Minibinder design against a Pseudomonas syringae group DUF3077 domain-containing protein

The binder covered a mostly helical surface of the DUF3077 domain-containing protein, running from a cluster of charged side chains across a hydrophobic patch to a short loop.

Target sequence: MTPPSDLAGNQRFSNVPGAIDLMPPQQRDTFSVLLADIGKATALDQLCEQRGKAIVFAIGLLSCQAIDDDQLVYMKRQAQNAFQQRFHAVQPLED

Starting binder, a three-helix design of 64 residues: SEEEEDRFLREGIAAAMRLARAAGKLYSPEFYENFSRGLRGFPPEVRERIWRIVEKVREELAAA

Modelled complex:
Amino acid sequence: MTPPSDLAGNQRFSNVPGAIDLMPPQQRDTFSVLLADIGKATALDQLCEQRGKAIVFAIGLLSCQAIDDDQLVYMKRQAQNAFQQRFHAVQPLED
Amino acid sequence: SEEEEDRFLREGIAAAMRLARAAGKLYSPEFYENFSRGLRGFPPEVRERIWRIVEKVREELAAA
Repeated sequence: MTPPSDLAGNQRFSNVPGAIDLMPPQQRDTFSVLLADIGKATALDQLCEQRGKAIVFAIGLLSCQAIDDDQLVYMKRQAQNAFQQRFHAVQPLED
Repeated sequence: SEEEEDRFLREGIAAAMRLARAAGKLYSPEFYENFSRGLRGFPPEVRERIWRIVEKVREELAAA
């Protein structure tokens, strides 16, 4: 199995500018806390609420031109990924 | 509950707007256009809920 992402032909896109890495530190740190809060949810309704909080934070940043559309898409994807990773942990235990 | 959902939405919106105010961008001329674009794809009643929360947060920040 060859890791094609290491190939020189696609280096221009391996770390696409406009992702969270280029955000101002305060925005990046705040969003990181919001993502961590998704991962700490203890029940499904809290999990959904924390995801919603992270998403509207990103929309708020877009509204003020603090991020662009590509960054919004990336941030929404990050929140959904954190949601999906935590989802299994908040399912009721089967005893 | 719906009240807990509104609280979480308000907290997320307020966090973004506080950062925007610190950067001098809270009252950007494009604010409402960009906000509407960010809500694209949401059901109409969800958009209305979020819009009301945005106005309430803006009033609170203006009072501070």

The binder's first helix lay along target residues E49, K53, V56, F57, G60 and C64, while its second met I59, S63 and D69. All structures and binding effects here were predicted, not measured, and may be mistaken. Each trial mutated the best design so far, called the reference.

Trial 1. E4R with K25R seemed to enhance predicted affinity. In the first helix, E4 had sat near the like-charged target E49, whereas R4 formed salt bridges with target D45 and E49. Loop residue K25 had only grazed the target, but R25 rested on its C64 and hydrogen-bonded to its Q65 backbone. Either mutation could explain the gain, and both were carried forward.

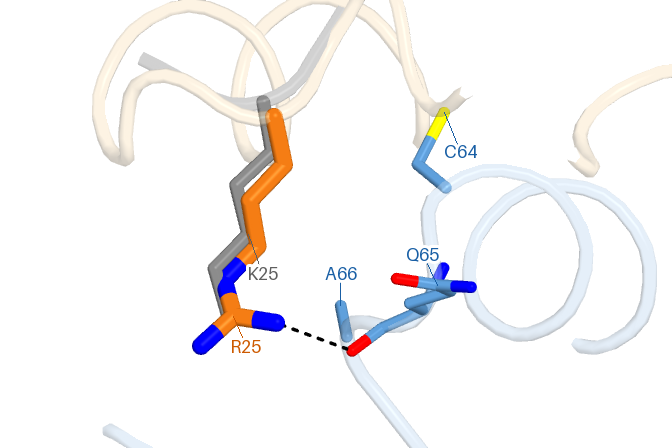
K25R beside target C64, Q65 and A66, with the old side chain gray, the new one orange and target residues blue. Dashes in these pictures mark polar contacts in a single prediction; a bond that most other predictions lack is treated as absent in the text.

Trial 2. With S1E, E11M and E30D on the binder, computed affinity fell sharply relative to the reference. The variant could not be placed reliably on the target. Methionine could not keep E11's salt bridge to target K53, and the shorter D30 may have missed the hydrogen bond that loop residue E30 made to target Q65.

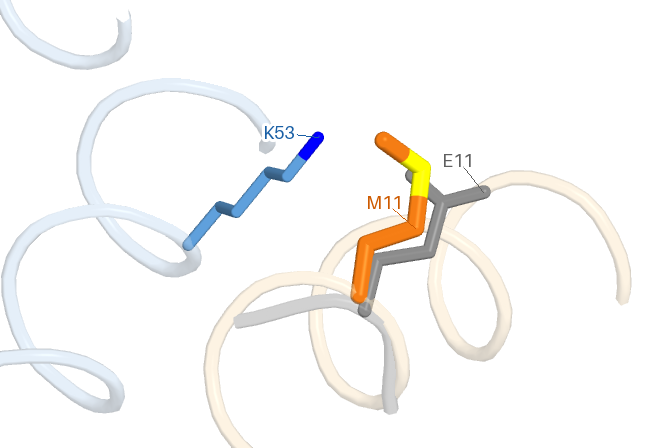
E11M, overlaid on the reference's pose, beside target K53.

Trial 3. The R40E and V46T variant, modelled in complex with the target, was seemingly a weaker binder. Neither loop position 40 nor third-helix position 46 touched the target consistently, before or after. Binder R25 gained contact with target Q65, so the contacts left the decline unexplained.

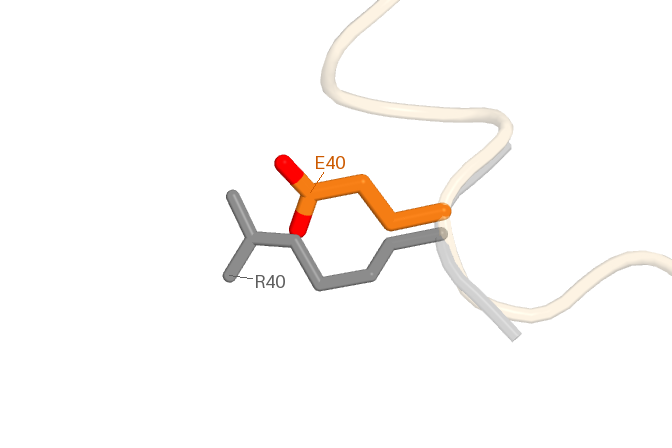
R40E, with no target residue near enough to draw.

Trial 4. Under R4T, A16M and R25L, the interface was predicted to become much weaker. No dependable binding arrangement emerged. The mutations removed both arginines from trial 1 and put a long side chain where A16 had fitted against target F57 and G60, so lost polar contacts and crowding were both plausible causes.

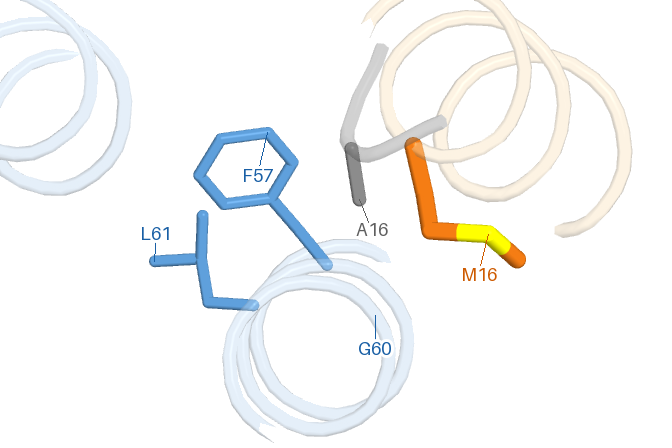
A16M beside target F57, G60 and L61.

Trial 5. E5Y with F35N appeared to diminish predicted affinity greatly, leaving the binder's placement uncertain. In the reference, E5 had leaned on target E49, and F35, in the second helix, had covered target I59, G60 and S63. A small polar asparagine probably suited that largely nonpolar patch poorly, although E5Y may have contributed.

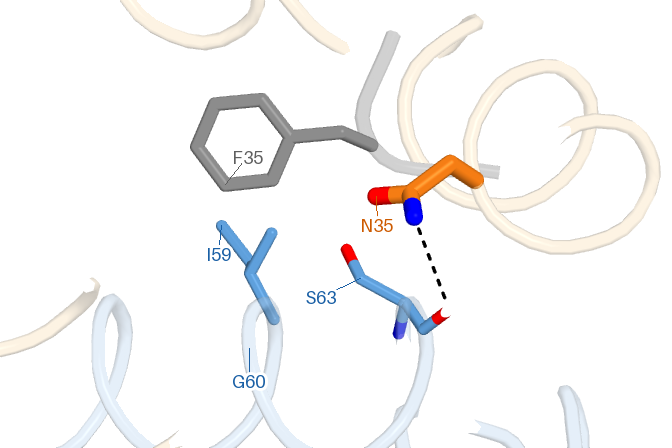
F35N beside target I59, G60 and S63.

Trial 6. With L26A and F31W, modelled affinity decreased relative to the reference. Second-helix W31 lay against target S63 and C64 as F31 had, and loop position 26 made no lasting contact in either form. Binder N34 lost touch with target L62, perhaps reflecting a shift of the second helix.

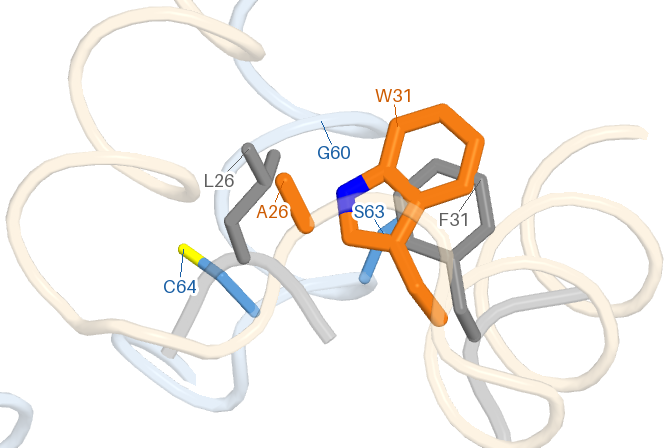
F31W and L26A, shown with target G60, S63 and C64.

Trial 7. The R4F and R25V variant was modelled as a weaker binder. F4 touched target Q46 but gave up the salt bridges to target D45 and E49, while V25 lost the hold on target C64 and Q65. Binder E5 also sat near the like-charged target E49. Hydrophobic side chains apparently could not replace this pair of arginines.

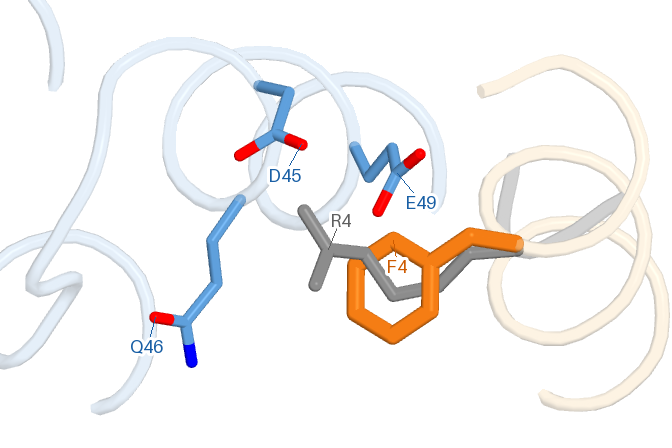
R4F beside target D45, Q46 and E49.

Trial 8. Under S28N and I50G, the computed interface became far weaker. Loop residue N28 improved on serine's glancing contacts, meeting target Q65 and hydrogen-bonding to the target S63 backbone. However, G50 lost isoleucine's light touch on target V56, and binder G38 lost its backbone hydrogen bond to target K76. Glycine may have destabilized the third helix.

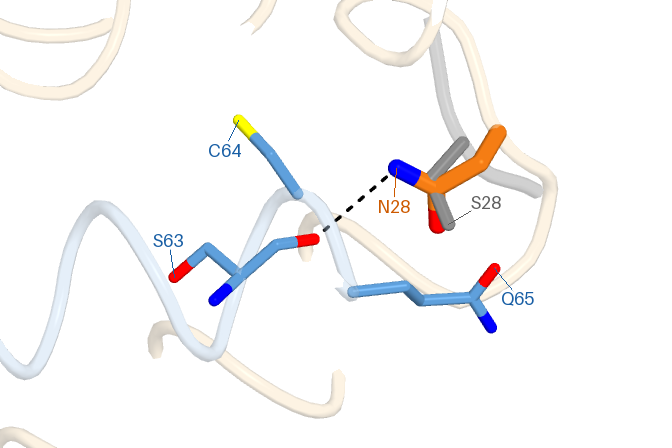
S28N beside target S63, C64 and Q65.

Trial 9. Together, L9F, A16G and L61I seemed to raise predicted affinity. F9 kept leucine's contacts with target G52 and V56, G16 only brushed target F57, G60 and L61, and binder position 61 stayed out of the interface. Binder M17 newly reached target G60 and C64, and binder L19 reached target T30, although binder F35 and F42 each lost an interaction. Glycine may have let the first helix settle closer, but no mutation was tested alone. All three entered the reference.

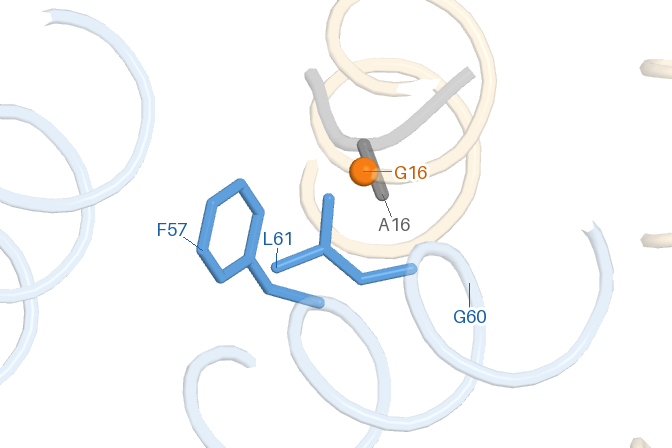
A16G beside target F57, G60 and L61.

Trial 10. With S1K and R40K on the binder, expected affinity dropped below that of the reference. The terminal K1 skimmed target E49 as serine had, K40 came just within reach of target K76, and binder F35 regained a backbone hydrogen bond to target S63. These contacts did not account for the drop.

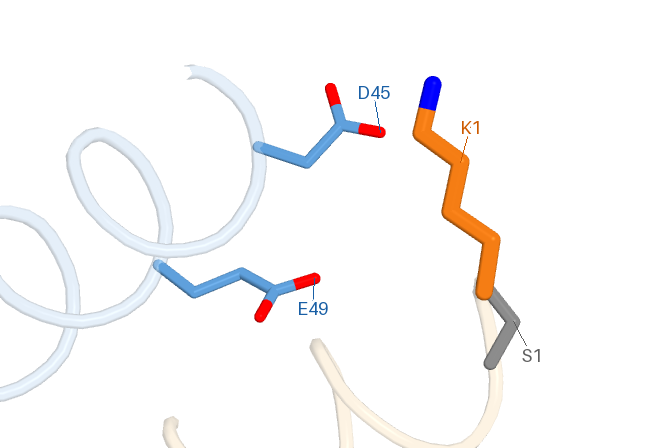
S1K beside target D45 and E49.

Trial 11. The I50L variant, modelled with the target, was seemingly a much stronger binder. Isoleucine had scarcely reached target V56 from the third helix, whereas leucine settled against it, though binder F35 lost contact with target S63. Leucine branches farther from the backbone and favors helices, which probably improved the fit to this hydrophobic spot. The variant became the reference.

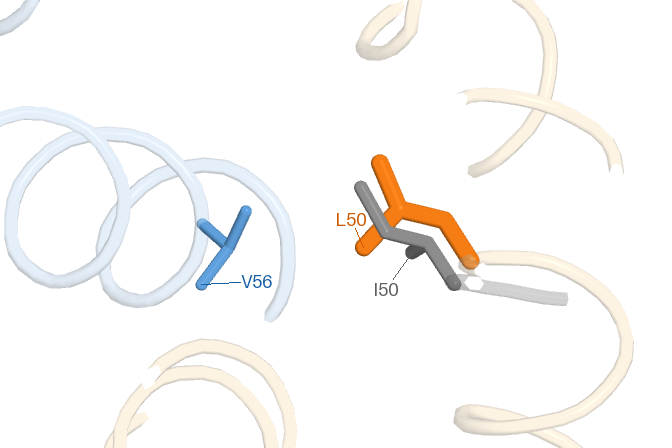
I50L beside target V56.

Trial 12. Under F8A, A15R and R25K, the interface was predicted to be about as strong as before. A8 kept target K53 but lost target E49 and Q50, and K25 kept target A66 but lost target C64. R15 still met target F57 and added a hydrogen bond to target T30. Gains and losses may have cancelled, and the reference was retained.

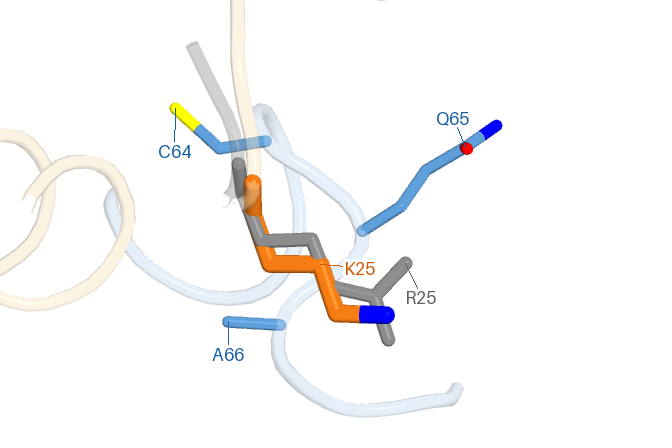
R25K beside target C64, Q65 and A66.

Trial 13. R25Q, F31L and L50P seemed to cut predicted affinity severely, and no trustworthy complex was obtained. Previously, R25 had touched target C64 and A66, F31 target S63 and C64, and L50 target V56. Proline likely disrupted the third helix, although its share of the loss could not be separated out.

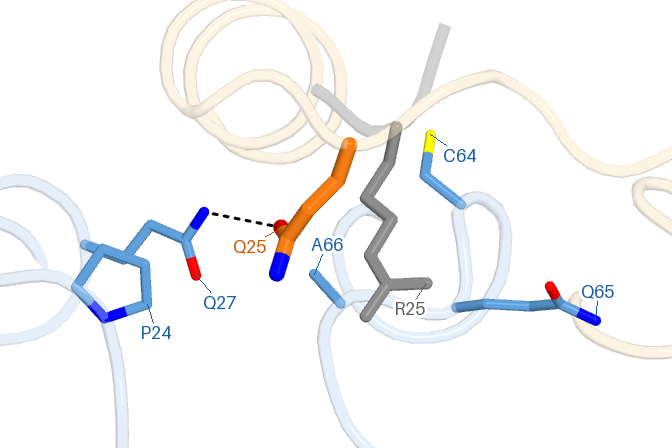
R25Q, shown with target P24, Q27, C64, Q65 and A66.

Trial 14. With E2R on the binder, computed affinity roughly matched the reference. Neither side chain, at the start of the first helix, engaged the target steadily, which probably explained why reversing the charge mattered little. The mutation was not kept.

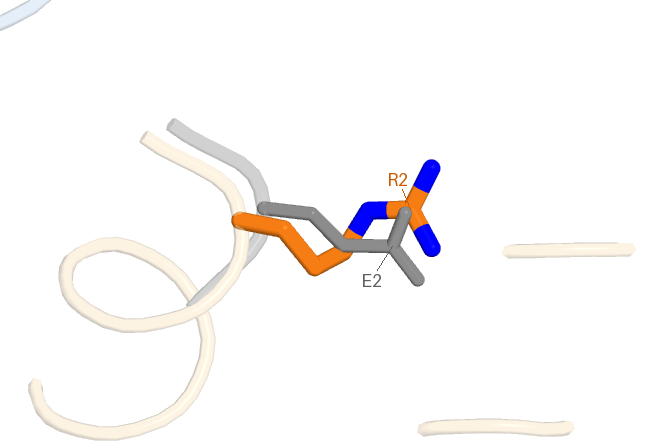
E2R, with no target residue close enough to show.

Trial 15. The F9T and A15I variant was modelled as a far weaker binder, with no clear position on the target. Threonine removed the ring that had covered target G52 and V56, and isoleucine replaced the alanine against target F57. Arginine had fitted at binder position 15 in trial 12, so size alone was an unlikely cause. Lost hydrophobic contact or two beta-branched residues in one helix seemed more plausible.

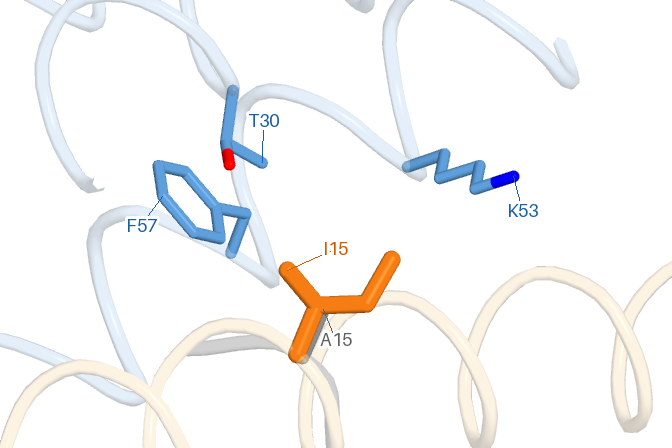
A15I beside target T30, K53 and F57.

Trial 16. Under Y27F, the predicted interface became neither appreciably stronger nor weaker. Loop residue Y27 had made no consistent contact, whereas F27 reached target C64, but binder S28 lost touch with target Q65. The exchange appeared even, and the reference stood.

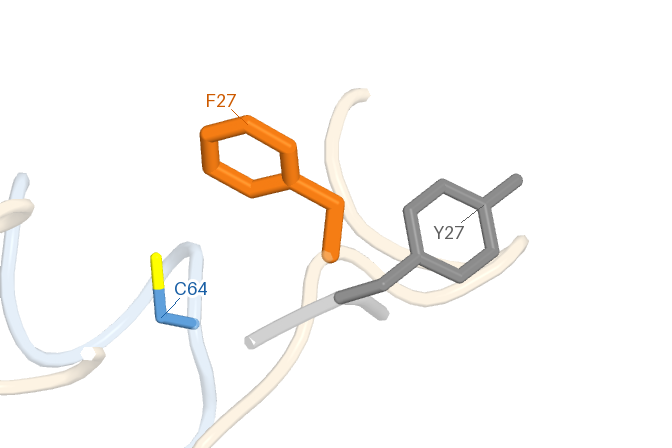
Y27F beside target C64.

The best design came from trial 11. It carried E4R, L9F, A16G, K25R, I50L and L61I, and was predicted to bind far better than the start.

Final sequence: SEEREDRFFREGIAAGMRLARAAGRLYSPEFYENFSRGLRGFPPEVRERLWRIVEKVREEIAAA

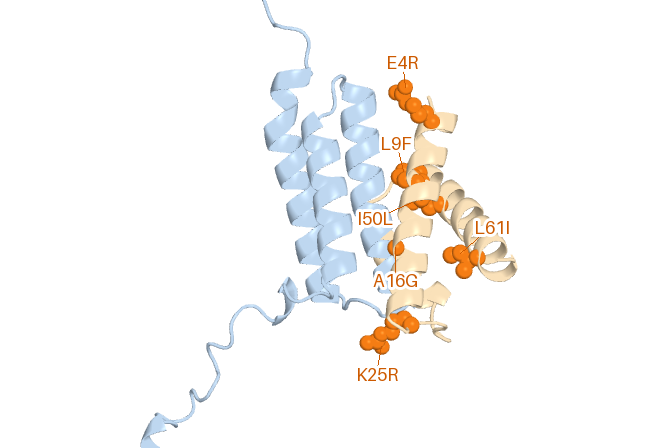
The final complex, with the target pale blue, the binder pale orange and side chains that differ from the start as orange spheres.

Overall, the predictions favored complementary charges around a closely fitted hydrophobic center. The charged pairs were binder R4 with target D45 and E49, binder E11 with target K53, and binder R37, never varied, with target D69. In the center, binder F9, I13 and L50 covered target V56, binder A15 and L19 met target F57, and binder F35 met target I59. Near target C64, the favored binder residues were arginine at 25 and phenylalanine at 31, and a very small residue suited position 16, opposite target G60. Leucine at 50 had the clearest support, since the other gains came in groups.

The predictions disfavored variants with glycine or proline at binder position 50, bulk at 16, small polar residues at 9 or 35, or no salt bridge from 4 or 11, although each of these was tested only alongside other mutations.